The target is a DUF1330 domain-containing protein from Gordonia sp. The site in question is a largely hydrophobic patch of beta strands, bordered by helices that also present polar side chains.

Target sequence: MELCCLIWATQGNAEGATEYEDEVLALLPDYGGEVVARAIGPGLDDMPHETQFLRLPDQQSLDAYLGDPRRLELNDQREELIERTIVYPVRVTGHR

The binder is a nanobody, which starts as: EVQLVESGGGLVQAGGSLRLSCVASGIDISRQMMAWYRQPPGNERDWVATIFGGSTDYADSVKGRFTVSRDNAKNTLYLQMNSLEPEDTATYYCWDYSNQIWGQGTLVTVSS

Computed backbone of the complex, before any changes:
Amino acid sequence: MELCCLIWATQGNAEGATEYEDEVLALLPDYGGEVVARAIGPGLDDMPHETQFLRLPDQQSLDAYLGDPRRLELNDQREELIERTIVYPVRVTGHR
Amino acid sequence: EVQLVESGGGLVQAGGSLRLSCVASGIDISRQMMAWYRQPPGNERDWVATIFGGSTDYADSVKGRFTVSRDNAKNTLYLQMNSLEPEDTATYYCWDYSNQIWGQGTLVTVSS
Repeated sequence: MELCCLIWATQGNAEGATEYEDEVLALLPDYGGEVVARAIGPGLDDMPHETQFLRLPDQQSLDAYLGDPRRLELNDQREELIERTIVYPVRVTGHR
Repeated sequence: EVQLVESGGGLVQAGGSLRLSCVASGIDISRQMMAWYRQPPGNERDWVATIFGGSTDYADSVKGRFTVSRDNAKNTLYLQMNSLEPEDTATYYCWDYSNQIWGQGTLVTVSS
């Protein structure tokens, strides 16, 4: 399954939000997941700071990733650093 | 400020039907990837169904029996459960993937 994630950092926290995302995305391989592509932009008000395309084997892998205790331990940081997230299913195609 | 409140659970005999509701506040569910999950007694939380836009997907164990839908005017997610089996006994939760928020759950008990 493939997901698009759009992420807006809280004001003044673009770097912290990227570091938080670094930590949680590093867990994906433990669940057979991967970051297909990740774009980090300037984080303007109406544009996301990050756009991520993720791939996981199935719904069970996504559930396990979201419930990982290492992710749950970061919830307070997420609340401070992340203003908004949008997540939706996609089909990632070739980039040529 | 985002809240999800499930309701509609109860005791039902096998073969029966229930409709669960999840009323959302602080978000517009028409723009969210939303799901139903269930936690059987003594077990981990399992995915049941997902809805995004006009697209739905279901766990194999509930396909053809359960239907996820929404009423955008009421900001409410539904799970219609038909042909219930004792194995469907669980606490049912709605989930918002974007805000990573659960509701408090509603208990469904299916007796044989």

Numbering runs sequentially along each chain, without an antibody scheme. The target's strands contribute M1, L3 and T85 through P89, and its helices contribute Q59, L62, D63, L66 and R78. All structures and outcomes here are computed rather than measured, with each substitution's effect inferred from a predicted complex. Each mutant is built on and compared with the baseline, the best design so far.

## F52->L and Y97->D

Do F52->L in CDR2 and Y97->D in CDR3 make the binder less sticky? Yes, it is predicted to be far less sticky. In the baseline, F52 rests against target Y88 and P89, while Y97 hydrogen-bonds to target Q59 and lies against L62, L66 and V87. The mutant cannot be placed reliably. Aspartate probably suits that greasy patch poorly, but either substitution could be responsible.

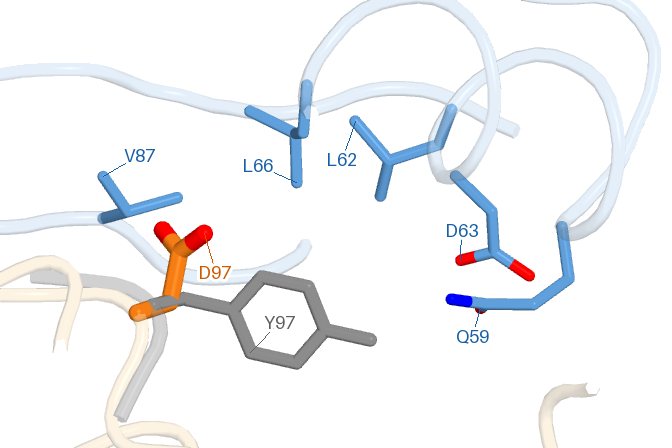
Y97->D is laid onto the earlier pose, with the old side chain gray, the new one orange, and target Q59, L62, L66 and V87 blue. Only one of the repeated predictions is pictured each time, with dashes for its possible hydrogen bonds; the text follows the consensus of the predictions, so the two can differ.

## M33->I and F52->I

Does the mutant with M33->I and F52->I bind more tightly than the baseline? No, predicted binding is much weaker. Binder M33, in CDR1, touches target L3 and shares Y88 and P89 with binder F52. With the isoleucines, no dependable binding arrangement emerges. Isoleucine branches close to the backbone and may lack the reach to cover these strands.

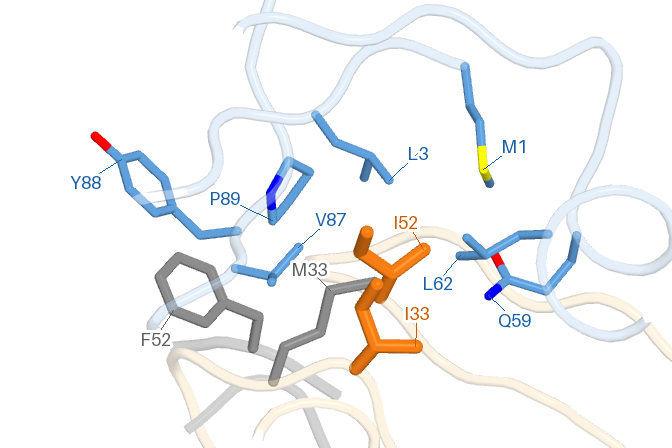
M33->I and F52->I are shown with target L3, Y88 and P89.

## M33->W and G53->L

What do M33->W and G53->L do to affinity? They raise predicted affinity greatly. W33 keeps methionine's contacts with target L3, Y88 and P89 and adds M1, L62 and V87, so its broad ring spans strands and helix. Position 53, in CDR2, makes no lasting contact as glycine or leucine, which suggests that tryptophan matters more. Both substitutions enter the baseline.

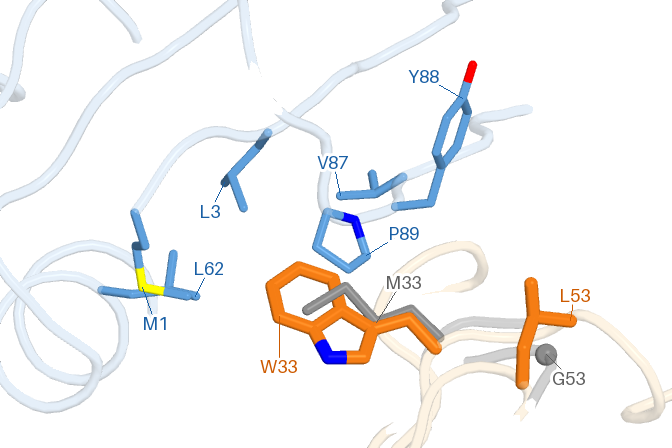
M33->W and G53->L are shown with target M1, L3, L62, V87, Y88 and P89.

## Q32->N and F52->G

With Q32->N and F52->G, does the binder lose its grip? Yes, its modelled grip is far weaker, and its placement becomes uncertain. Binder Q32, in CDR1, has no steady partner on the target, whereas glycine at 52 removes the ring that covers target Y88 and P89. That lost packing seems the likelier cause.

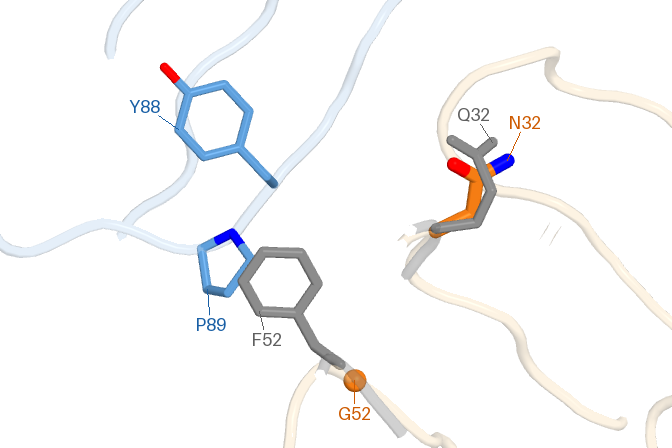
F52->G and Q32->N are shown with target Y88 and P89.

## W33->M and Q100->E

Is binding tighter with W33->M and Q100->E? No, it is predicted to be weaker. Binder Q100, in CDR3, only brushes target R71 and R78, while glutamate forms salt bridges with both and leans on R78. Methionine at 33, however, gives up target M1, L62 and V87. The new charge pairs apparently cannot make up for that.

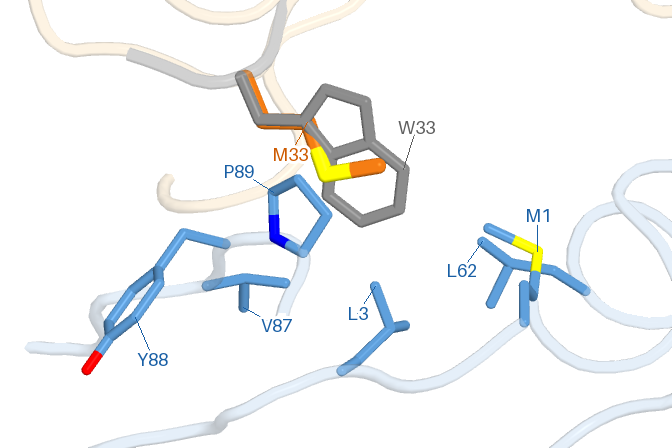
W33->M is shown with target M1, L3, L62, V87, Y88 and P89.

## W33->M

What does W33->M alone do to affinity? It reduces computed affinity. Methionine holds on to target L3 and P89 but loses the rest of the patch, and a new contact between binder framework W47 and target D63 does not rescue it. Because binder L53 stays in place, this mutant isolates the benefit of tryptophan, which the baseline keeps.

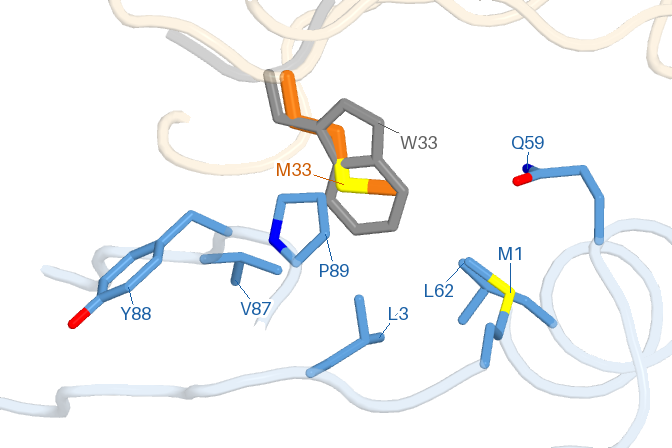
W33->M is shown among target M1, L3, Q59, L62 and V87 through P89.

## T50->K and S98->T

Do T50->K and S98->T leave the binder less sticky? Yes, far less so in the prediction, which finds no trustworthy pose. Binder T50, in CDR2, grazes target Q59. S98, in CDR3, sits against target I86 and hydrogen-bonds to the backbone of V87. A long, charged lysine may not fit, or threonine's extra methyl may crowd the strand.

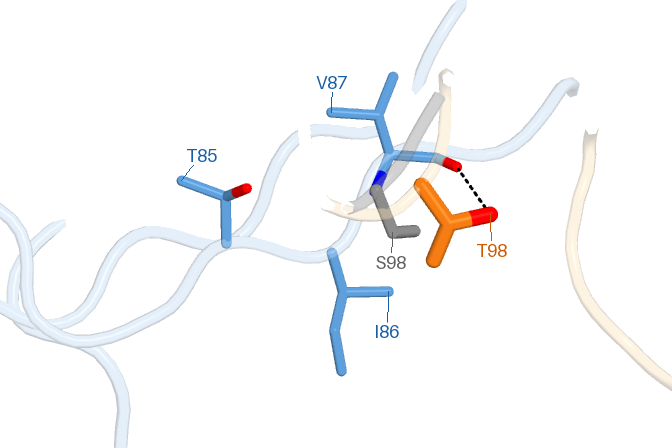
S98->T is shown beside target T85, I86 and V87.

## T50->R and Y97->H

Does the mutant carrying T50->R and Y97->H hold on more tightly? No, its expected binding is much weaker. R50 and framework Y37 both gain hydrogen bonds to target Q59. Yet H97 merely skims target Q59 and V87, losing tyrosine's hydrogen bond and its contact with L66. Extra polar contacts seem a poor trade for the tyrosine, though arginine may carry its own cost.

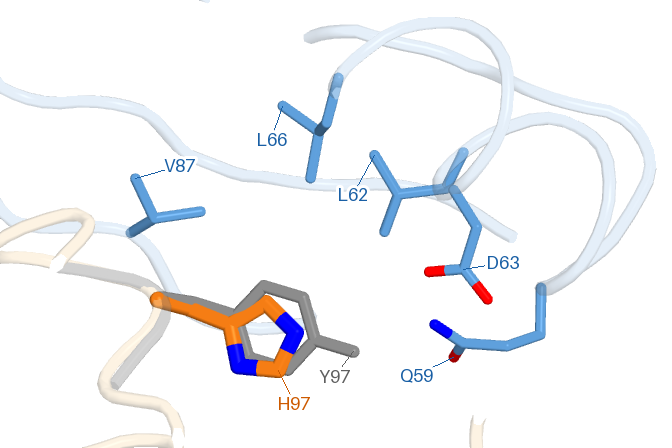
Y97->H is shown with target Q59, L62, L66 and V87.

## T50->L and Y97->G

How does affinity respond to T50->L and Y97->G? It is predicted to fall sharply, and the binder has no reliable placement. Glycine removes the side chain linking target Q59, L66 and V87, while leucine puts a nonpolar group near the Q59 amide. Both could plausibly hurt.

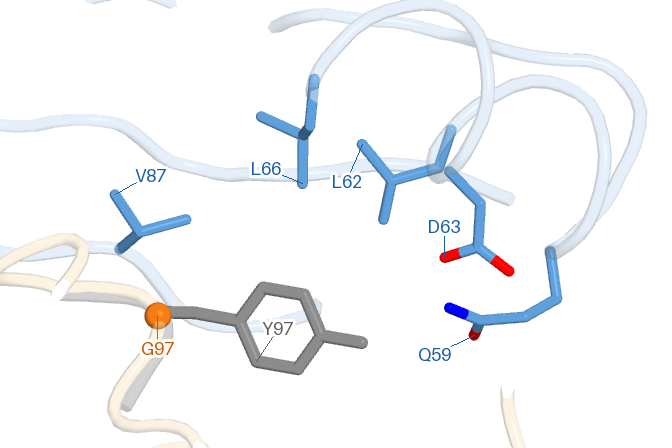
Y97->G is laid onto the earlier pose near target Q59, L66 and V87.

## Y97->K

Does Y97->K by itself make the binder less sticky? Yes, predicted binding drops steeply, leaving no convincing pose. This loss belongs to position 97 alone. A flexible, charged lysine presumably cannot replace a flat ring that covers target L66 and V87 while presenting a hydroxyl to Q59.

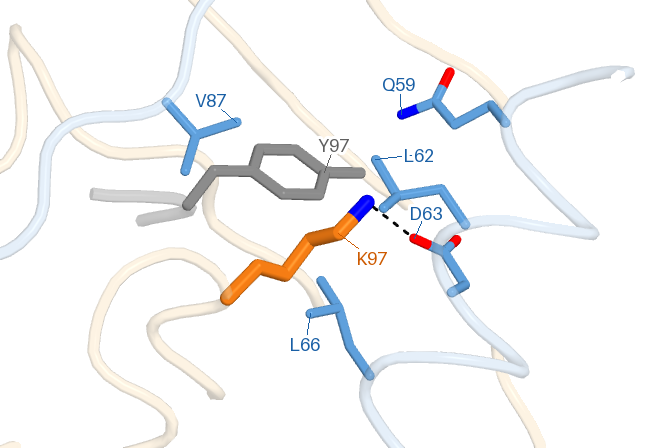
Y97->K is shown with target Q59, D63, L66 and V87.

## T50->L and F52->T

Do T50->L and F52->T tighten binding? No, modelled binding is far weaker, and the complex is too uncertain to reveal new contacts. Threonine is probably too small to cover target Y88 and P89 as phenylalanine does, although leucine near target Q59 may share the blame.

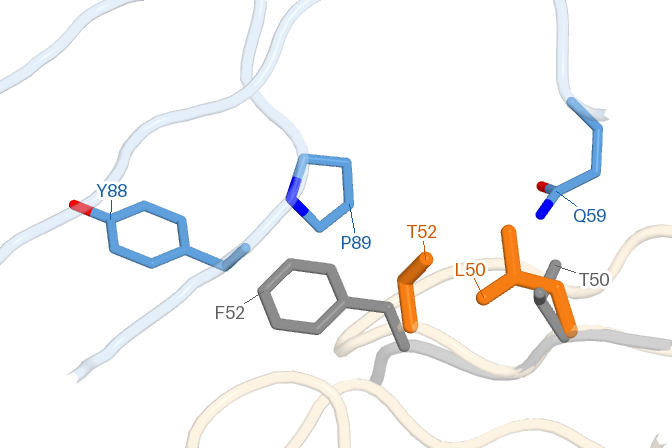
F52->T and T50->L are laid onto the earlier pose beside target Q59, Y88 and P89.

## W33->F and Q100->F

What happens to affinity with W33->F and Q100->F? Predicted affinity stays about the same. F33 retains target V87, Y88 and P89 but loses M1, L3 and L62. Meanwhile, F100 settles against target L66 and R78, and binder Y97 picks up L62. Gains around CDR3 may offset the smaller ring in CDR1. Neither substitution is kept.

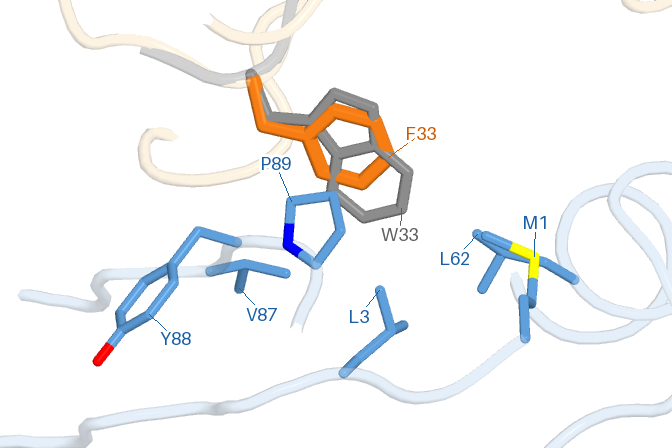
W33->F is shown with target M1, L3, L62, V87, Y88 and P89.

## Y97->V and S98->N

Is the binder less sticky with Y97->V and S98->N? Yes, it is expected to be much less sticky, with no clear docking position. Valine lacks tyrosine's reach and cannot hydrogen-bond to target Q59 through its side chain. Asparagine may be too large where serine meets the target's V87 backbone. Their effects cannot be separated here.

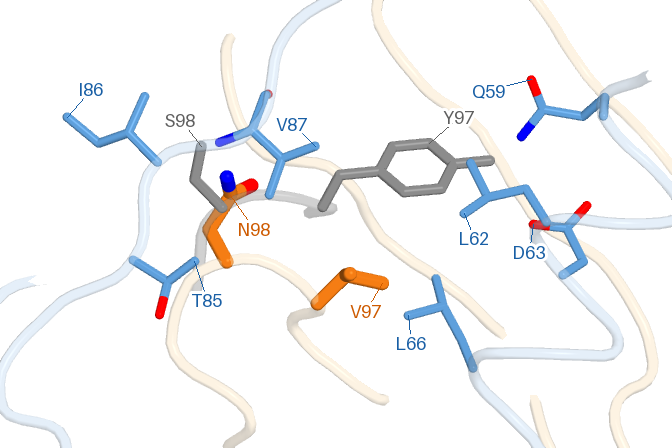
S98->N and Y97->V are shown with target Q59, L66, I86 and V87.

## G54->S and Q100->P

Does the mutant with G54->S and Q100->P bind more tightly? Yes, it is predicted to. P100 rests against target R78, which glutamine only brushes, and proline's ring may also steady CDR3. Position 54, in CDR2, has no persistent target contact before or after, though an indirect contribution is possible. Both substitutions join the baseline.

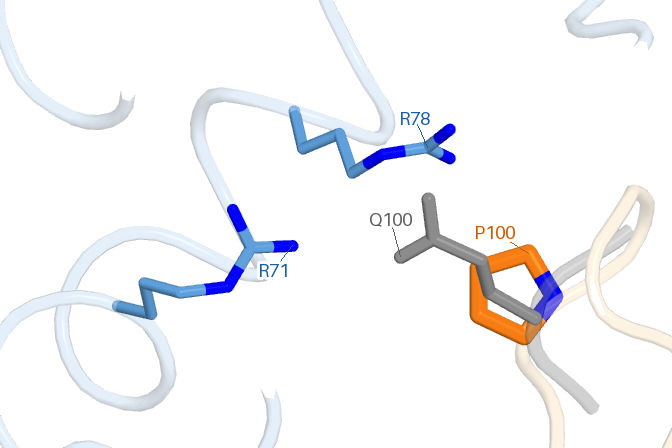
Q100->P is shown with target R71 and R78.

## F52->L and S98->N

What do F52->L and S98->N do to affinity? They cut computed affinity severely, and the binder's position becomes unreliable. Leucine lacks the flat face that meets target Y88 and P89, and asparagine may disturb the close fit at target I86 and V87. Either could explain the loss.

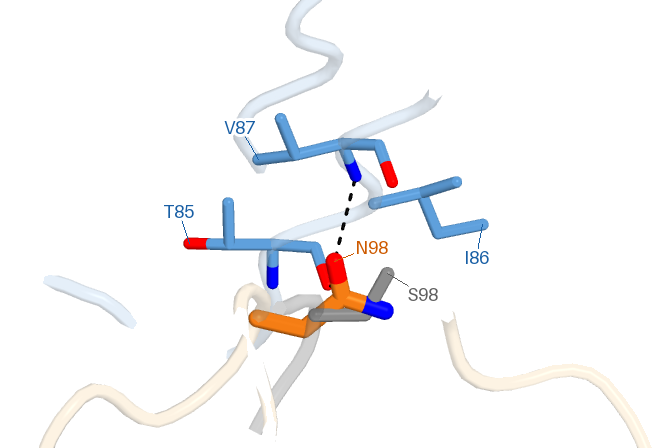
S98->N is shown beside target T85, I86 and V87.

## T50->N

Does T50->N make the binder less sticky? No, it is predicted to become stickier. Where threonine scarcely reaches target Q59, asparagine forms a hydrogen bond. Its neutral amide seems to supply enough reach without the bulk or charge of lysine and arginine. Since arginine also bonds to Q59, that bond alone evidently guarantees nothing. N50 enters the baseline.

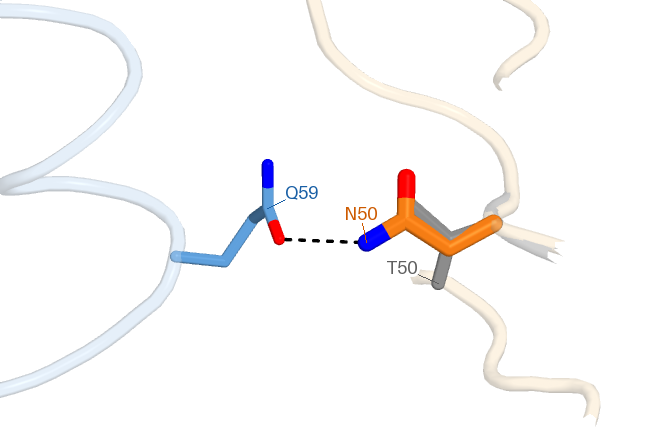
T50->N is shown with target Q59.

## Q32->N

Does Q32->N alone give tighter binding? No, predicted binding is essentially unchanged, and the baseline keeps Q32. Neither amide makes sustained contact with the target. Although the baseline has since changed, this points to F52->G as the damaging half of the earlier pair.

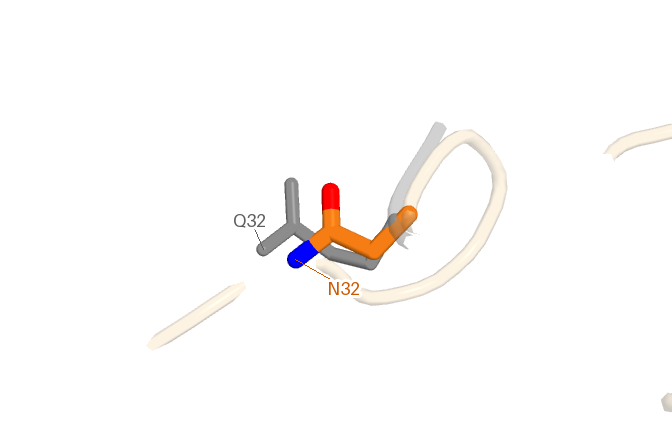
Q32->N is shown with no target residue close enough to draw.

## The resulting design

The best design carries M33->W, T50->N, G53->L, G54->S and Q100->P. It is predicted to bind far better than the starting nanobody, with a confidently modelled interface.

Its sequence is: EVQLVESGGGLVQAGGSLRLSCVASGIDISRQWMAWYRQPPGNERDWVANIFLSSTDYADSVKGRFTVSRDNAKNTLYLQMNSLEPEDTATYYCWDYSNPIWGQGTLVTVSS

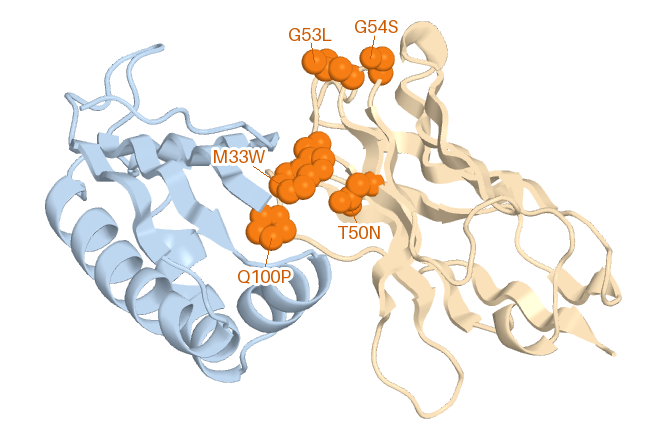
The final complex shows the target in pale blue and the binder in pale orange, with side chains that differ from the start as orange spheres.

The predictions favor aromatic side chains over this target's hydrophobic surface: W33 spanning the strands and L62, F52 on Y88 and P89, and Y97 on L66 and V87 with its hydroxyl toward Q59. Around these, they favor compact binder residues: N50 bonding to Q59, S98 bonding to the V87 backbone, and P100 against R78, though proline is tested only alongside S54. The binder's framework completes the interface, with Y37 on target D63 and W47 on Q59.

The predictions argue against methionine at binder position 33 and lysine at 97. More tentatively, since the evidence comes from paired substitutions, they argue against other replacements of Y97, removing the ring at 52, enlarging S98, or placing long charged or greasy residues at 50. Added salt bridges and hydrogen bonds do not appear to repay lost aromatic packing.